# Nanobody design against an Oceanobacillus sigma-70 region 4 protein

The target is an RNA polymerase sigma factor 70 region 4 type 2 domain-containing protein from Oceanobacillus.

Target sequence: MKEIGNHIIKRVRKGNNQAFQKLVQHYQHSIYTLSILMLGNEKKAEVLATETFLYAYSHINDYIKADMKFSVWLYQSMASLAQRQLEEGCNKRDAKMKISTEGILLYLLNIPFKKRLAIILNCCYHLSEREISEVLHTPRSEIRSYIYQVREKLAKELRCADSIKEADFLCSLG

Starting nanobody, numbered sequentially: QVQLQESGGGLVQAGGSLRLSCAASGNTFSYYALGWYRQAPGKEREFVAAISERGITAYADSVKGRFTISRDNAKNTVYLQMNSLKPEDTAVYYCASLLRNYWGQGTQVTVSS

This is the structural model for those sequences.
Amino acid sequence: MKEIGNHIIKRVRKGNNQAFQKLVQHYQHSIYTLSILMLGNEKKAEVLATETFLYAYSHINDYIKADMKFSVWLYQSMASLAQRQLEEGCNKRDAKMKISTEGILLYLLNIPFKKRLAIILNCCYHLSEREISEVLHTPRSEIRSYIYQVREKLAKELRCADSIKEADFLCSLG
Amino acid sequence: QVQLQESGGGLVQAGGSLRLSCAASGNTFSYYALGWYRQAPGKEREFVAAISERGITAYADSVKGRFTISRDNAKNTVYLQMNSLKPEDTAVYYCASLLRNYWGQGTQVTVSS
Repeated sequence: MKEIGNHIIKRVRKGNNQAFQKLVQHYQHSIYTLSILMLGNEKKAEVLATETFLYAYSHINDYIKADMKFSVWLYQSMASLAQRQLEEGCNKRDAKMKISTEGILLYLLNIPFKKRLAIILNCCYHLSEREISEVLHTPRSEIRSYIYQVREKLAKELRCADSIKEADFLCSLG
Repeated sequence: QVQLQESGGGLVQAGGSLRLSCAASGNTFSYYALGWYRQAPGKEREFVAAISERGITAYADSVKGRFTISRDNAKNTVYLQMNSLKPEDTAVYYCASLLRNYWGQGTQVTVSS
């Protein structure tokens, strides 16, 4: 993922609406896609994506102090908001909302939050274990273990003729 | 189709207060973030405040402590309470959605010295 230019971030800090629109446009697809994969609900994903960008605007100075890529900081912000949203709304999927919740997506929605986010960020968004550790506030060794466990379970659960192709498809979404 | 309609603008002396309203109609936006932007003559449009469906807010630094955004989801309406108004707050205020690029027509706020 190409990072947005620092000059845009500086203008957002000063309240420039066009810079904020550029920031949203640059990251909107990736944040909305991640929100869908994490929540399995279009309405909840819209809310999460919106709140992620509001949070980023309000706390943009915290990013300036952070030693990480803006995308990593943005995913970290989204992860915190997503976890709060799931705790408030219980861990259930809106079954009528997703026509694409069959197969690999349905499997992902049944994985616990941290493991689900770790595999998606690693395989689809190509984040390193260190970057995922920053997103989840979780030691790198645990991130490595989560990714291993999910890949092992995925191999066992999807042993039909297309299971490897479905895993490769998921990893190509990022 | 979504329509956003602002109201509550007007002329007020410095130090005064105004309350802006933004009603959403057409398709329901009660679960979208709505907010306020403003544009003074000859200047770029700037962000003022926004509020999510769950009540998470963001404010521009220039209005923190003076402006309060709130929402009534039953009425699909967002409010901007503007206190301690300054001549620098003079602008056309627009209601807008954060992610969907829907905009109202604007309401004029004029703060006299």

Every structure and effect described here is computed, and none is measured.

## The CDR2 and CDR3 arginines and their surroundings

According to the prediction, Arg54→Tyr + Arg100→Leu makes the binder far worse at holding the target. In the template (the best design so far, here the starting nanobody), CDR2's Arg54 forms salt bridges with target Glu51 and Glu88, while CDR3's Arg100 pairs with target Glu46. Neither replacement carries a charge, which may be why the model no longer places the binder reliably.

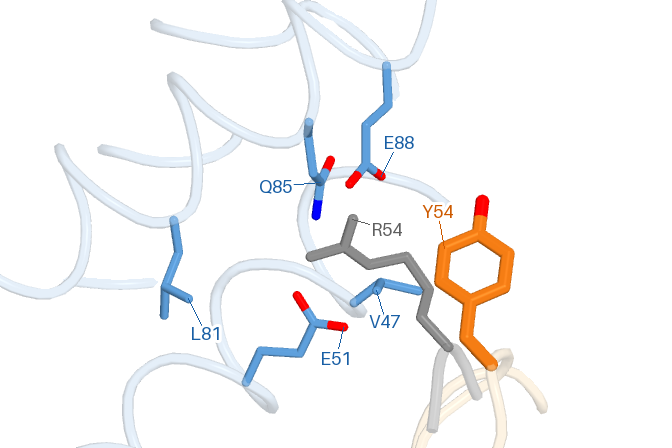
Arg54→Tyr near target Glu51 and Glu88, with the old side chain gray, the new one orange and target residues blue. Dashes in these pictures mark polar contacts in a single prediction; the text counts only contacts that most of the models share.

Binding with Arg54→Ile + Tyr59→Phe is predicted to worsen sharply, with no dependable docking. Binder Tyr59 only grazes target Tyr57 and Ser58 from CDR2, so losing its hydroxyl looks minor beside losing Arg54's salt bridges. That makes position 54 the likelier cause, although the pair is not tested separately.

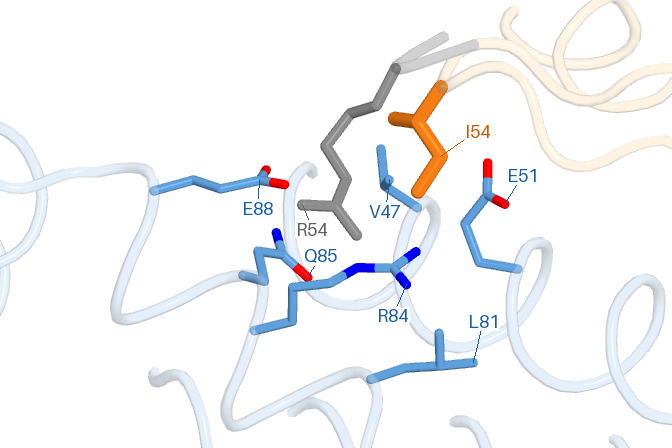
Arg54→Ile with target Glu51, Arg84 and Glu88.

When Tyr32→Phe + Arg100→Tyr is applied, the hold on the target should weaken. Both original residues meet target Glu46, Tyr32 by packing from CDR1 and Arg100 through a salt bridge. The new geometry is uncertain, but removing a hydroxyl and a positive charge plausibly leaves that carboxylate with poorer partners.

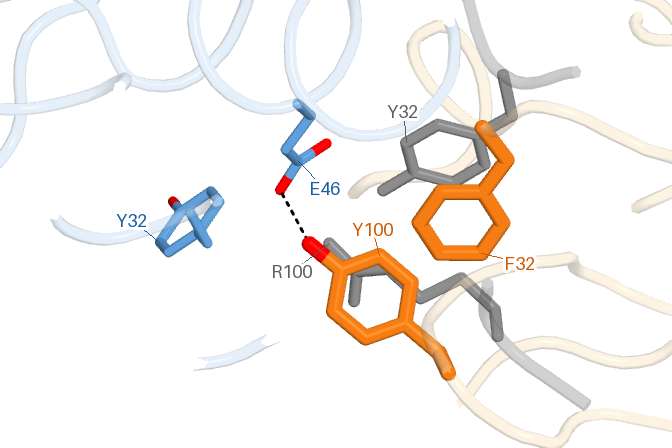
Tyr32→Phe + Arg100→Tyr with target Tyr32 and Glu46.

For this binder, Glu53→Ile + Tyr59→Trp is expected to hinder binding severely. These CDR2 residues make only glancing contacts in the template, Glu53 with target Val47 and Tyr59 with target Tyr57 and Ser58. Such light contacts do not explain why the design loses a well-defined binding mode.

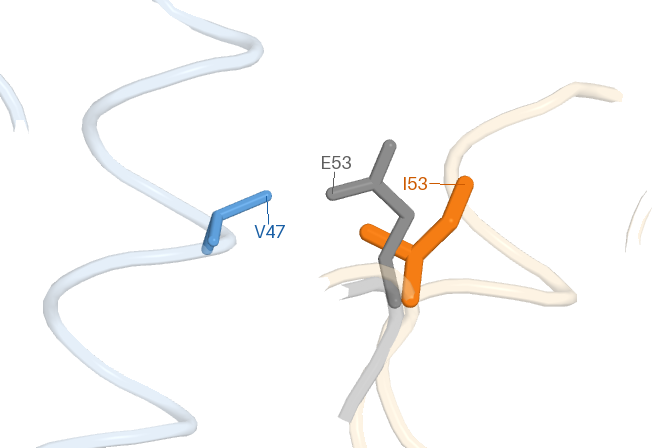
Glu53→Ile beside target Val47, with the variant overlaid on the template's pose.

The next design carries Leu98→Tyr + Arg100→Met. What follows for predicted binding is a large impairment, and the docking is unresolved. In CDR3, Leu98 nestles against target Phe20, Thr50 and Leu54, a largely nonpolar patch that may lack room for tyrosine. Methionine also cannot reproduce Arg100's salt bridge with target Glu46, so either substitution could be responsible.

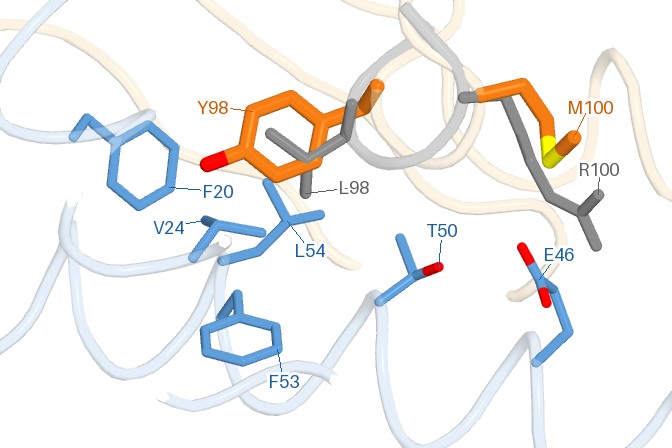
Leu98→Tyr + Arg100→Met near target Phe20, Glu46, Thr50 and Leu54, overlaid on the template's pose.

The computed effect of Arg54→Asp + Ile56→His on binding is negative. Aspartate puts a like charge where Arg54 paired with target Glu51 and Glu88, and histidine replaces the CDR2 isoleucine resting against that same Glu51. Repulsion is a reasonable guess, but the model gives no trustworthy arrangement in which to check it.

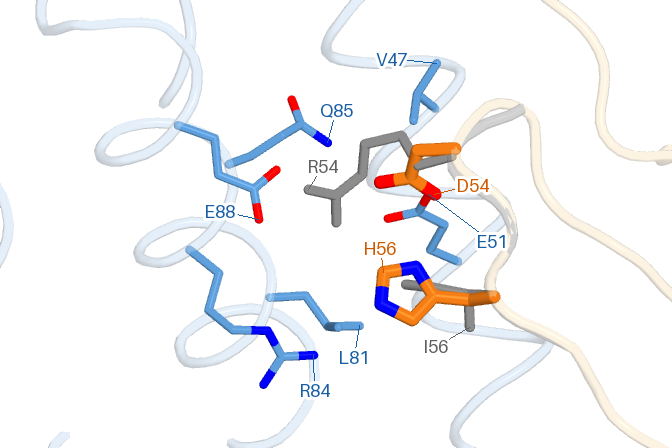
Arg54→Asp + Ile56→His near target Glu51 and Glu88, overlaid on the template's pose.

## The face around target Thr50 and Leu54

According to the prediction, Tyr32→Ser + Ile56→Arg makes the binder better at holding the target. Where Tyr32 lay against target Glu46, the small serine fits against Glu46, Val47 and Thr50. Arg56 keeps isoleucine's contact with target Glu51, extends to Leu54 and Tyr55, and takes over the Glu51 salt bridge from binder Arg54. Its long chain and charged tip seem to suit this mixed surface, despite the like charge of target Arg84 nearby. Both substitutions enter the template and share the credit.

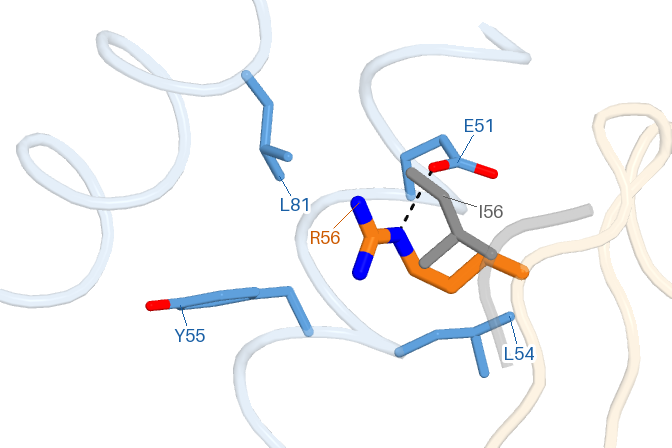
Ile56→Arg with target Glu51, Leu54 and Tyr55.

Binding with Ala33→Ser + Leu99→Trp is predicted to worsen greatly, leaving the binder's placement in doubt. CDR1's Ala33 sits against target Thr50, while CDR3's Leu99 contacts target Ala49, Thr50 and Phe53 and makes a backbone hydrogen bond with Gln28. Adding a hydroxyl and a bulky indole around the same threonine may overcrowd the site.

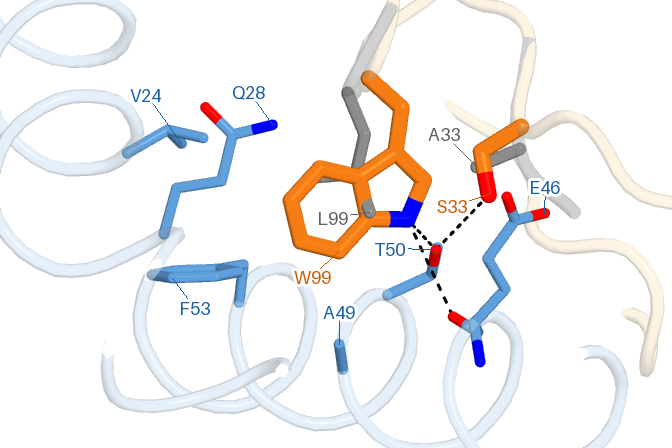
Ala33→Ser + Leu99→Trp with target Gln28, Ala49, Thr50 and Phe53.

When Thr28→Pro + Leu99→Met is applied, the hold on the target should strengthen. Met99 retains the contacts with target Ala49, Thr50 and Phe53, and it packs against Gln28 in place of the backbone hydrogen bond. A flexible, unbranched chain may follow this surface more closely than leucine does.

In CDR1, Thr28 had no stable contact and Pro28 just brushes target Lys43, though proline could also stiffen the loop. Binder Phe29 now settles against that lysine, while framework Tyr37 leaves target Asn17. The pair is carried forward, with neither contribution isolated.

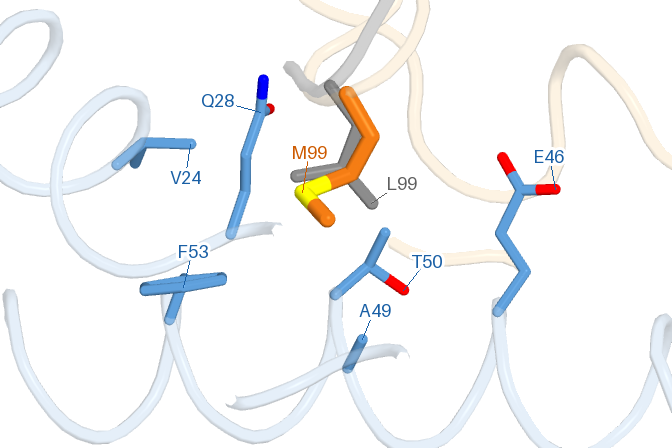
Leu99→Met with target Gln28, Ala49, Thr50 and Phe53.

For this binder, Phe29→Tyr + Thr57→Asp is expected to hinder binding. Tyr29 leans on target Lys43 just as phenylalanine did, and CDR2's Asp57 skims target Ser58 just as threonine did. The contacts offer no clear reason for the decline, so the template stays.

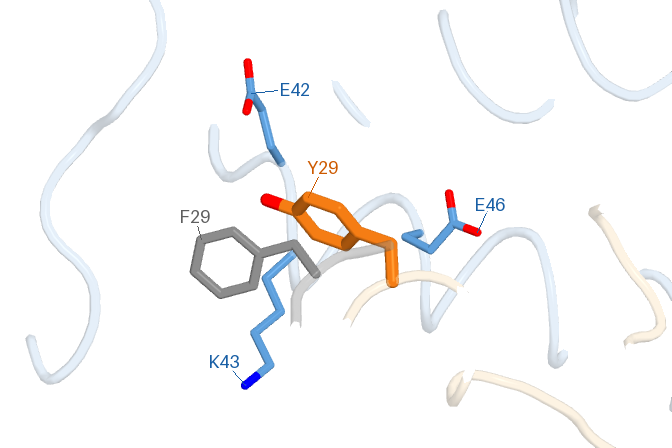
Phe29→Tyr with target Glu42, Lys43 and Glu46.

The template is then changed by Thr57→Arg + Leu98→Val, and the modelled result is impaired binding. Arg57 remains only lightly in touch with target Ser58. Val98 still reaches target Phe20 and Leu54 but loses Thr50, which suggests that the shorter side chain underfills the space leucine occupies.

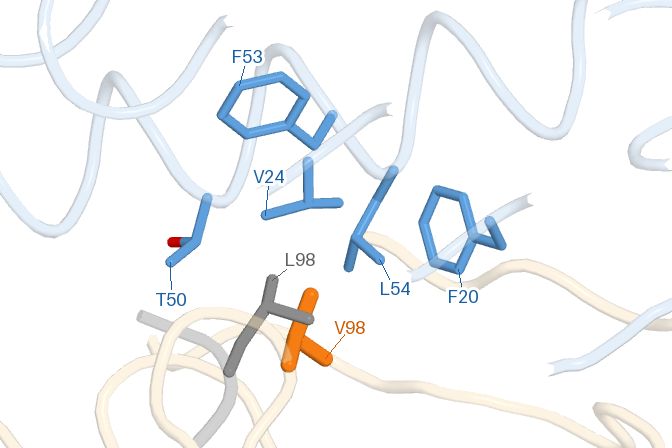
Leu98→Val with target Phe20, Thr50 and Leu54.

## CDR1 and CDR2 around target Lys43 and Val47

The predicted effect of Ser32→Leu + Glu53→Tyr on binding is positive. In the current template, Ser32 only skims target Glu46, Val47 and Thr50, whereas leucine rests firmly against Glu46. Glu53 by now has a salt bridge with target Lys43 and lies against Val47. Tyrosine keeps the Val47 contact and trades the salt bridge for a hydrogen bond plus packing on the lysine.

Nearby, binder Tyr31 gains contact with target Lys43 and Glu46, and binder Ser52 with target Glu51. Binder Phe29 leaves the lysine, and Arg56 loses its salt bridge. Closer packing appears to outweigh the lost charge pairs, and both substitutions join the template.

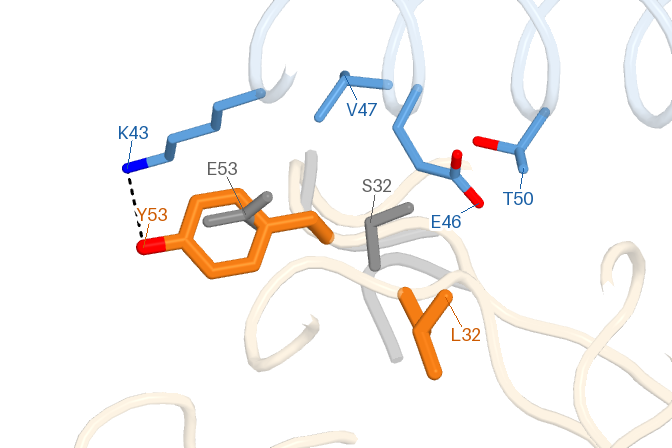
Ser32→Leu + Glu53→Tyr with target Lys43, Glu46, Val47 and Thr50.

According to the prediction, Tyr31→Leu + Tyr59→Phe makes the binder much worse at holding the target, and no convincing complex emerges. Tyr31's ring lies across target Lys43 and Glu46, a flat contact that leucine may imitate poorly. Binder Tyr59 hardly reaches target Tyr57, yet every design that replaces it fares badly, so it cannot be dismissed.

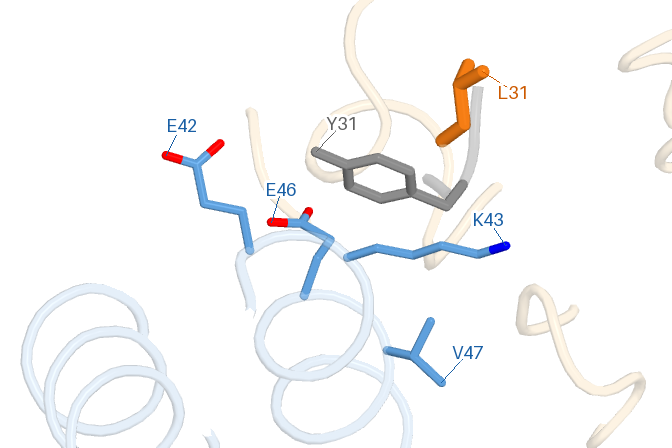
Tyr31→Leu near target Lys43 and Glu46, overlaid on the template's pose.

Binding with Ser52→Val + Arg54→Tyr is predicted to worsen drastically. In CDR2, Ser52 hydrogen-bonds to target Glu51, while Arg54 lies along target Val47 and pairs with Glu88. Valine has no hydroxyl and tyrosine no charge, so losing both polar links probably explains why the docking becomes unreliable.

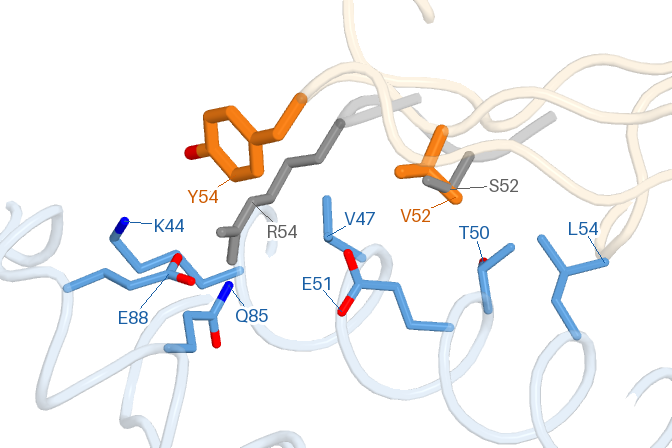
Ser52→Val + Arg54→Tyr with target Val47, Glu51 and Glu88.

When Phe29→Leu + Ser30→Arg is applied, the hold on the target should stay about the same. Neither CDR1 position has a lasting target contact before or after, which may explain the tolerance. Hydrogen bonds from binder Tyr53 to target Lys43 and from binder Arg100's backbone to target Gln28 disappear at no evident cost. The template is kept.

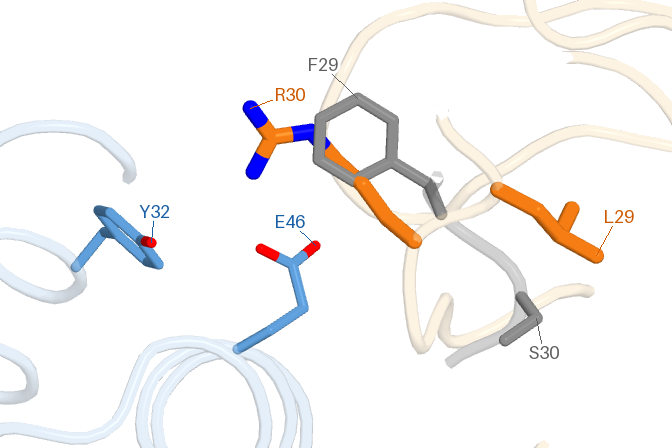
Phe29→Leu + Ser30→Arg with target Tyr32 and Glu46, the old binder overlaid on the new pose.

## The whole interface

The best design carries Thr28→Pro + Tyr32→Leu + Glu53→Tyr + Ile56→Arg + Leu99→Met. It is predicted to bind far better than the starting nanobody, with a confidently modelled interface.

Final sequence: QVQLQESGGGLVQAGGSLRLSCAASGNPFSYLALGWYRQAPGKEREFVAAISYRGRTAYADSVKGRFTISRDNAKNTVYLQMNSLKPEDTAVYYCASLMRNYWGQGTQVTVSS

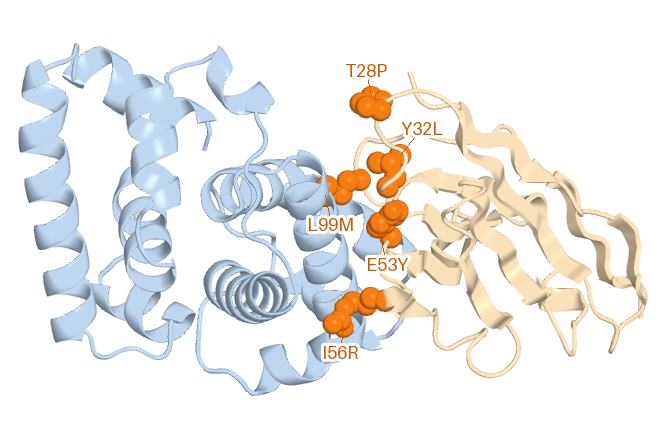
The final complex, with the target pale blue, the binder pale orange and side chains that differ from the start as orange spheres.

Because all substitutions come in pairs, the preferences at single positions are inferences. At the centre, the predictions favor well-fitted nonpolar side chains: binder Leu98 against target Phe20, Thr50 and Leu54, Met99 against Ala49 and Phe53, and little Ala33 against Thr50. Binder framework Phe47 extends this surface to target Asn17, Phe20 and Tyr57.

Around that centre, they favor positive or hydrogen-bonding partners for the target's glutamates: binder Arg100 for Glu46, Arg54 for Glu88 and Ser52 for Glu51. The nonpolar stretches of long charged residues also offer packing surface. Binder Tyr31 and Tyr53 cover target Lys43, Leu32 rests against target Glu46, and Arg56 lies along target Glu51 and Leu54.

The predictions argue against removing Arg54, Arg100 or the Ser52 hydroxyl, placing acid near the target's glutamates, shrinking or enlarging Leu98, and putting a bulky ring at position 99. Binder Tyr31 and Tyr59 are also safest left alone, while positions 29 and 30 appear to allow some variation once they no longer touch the target.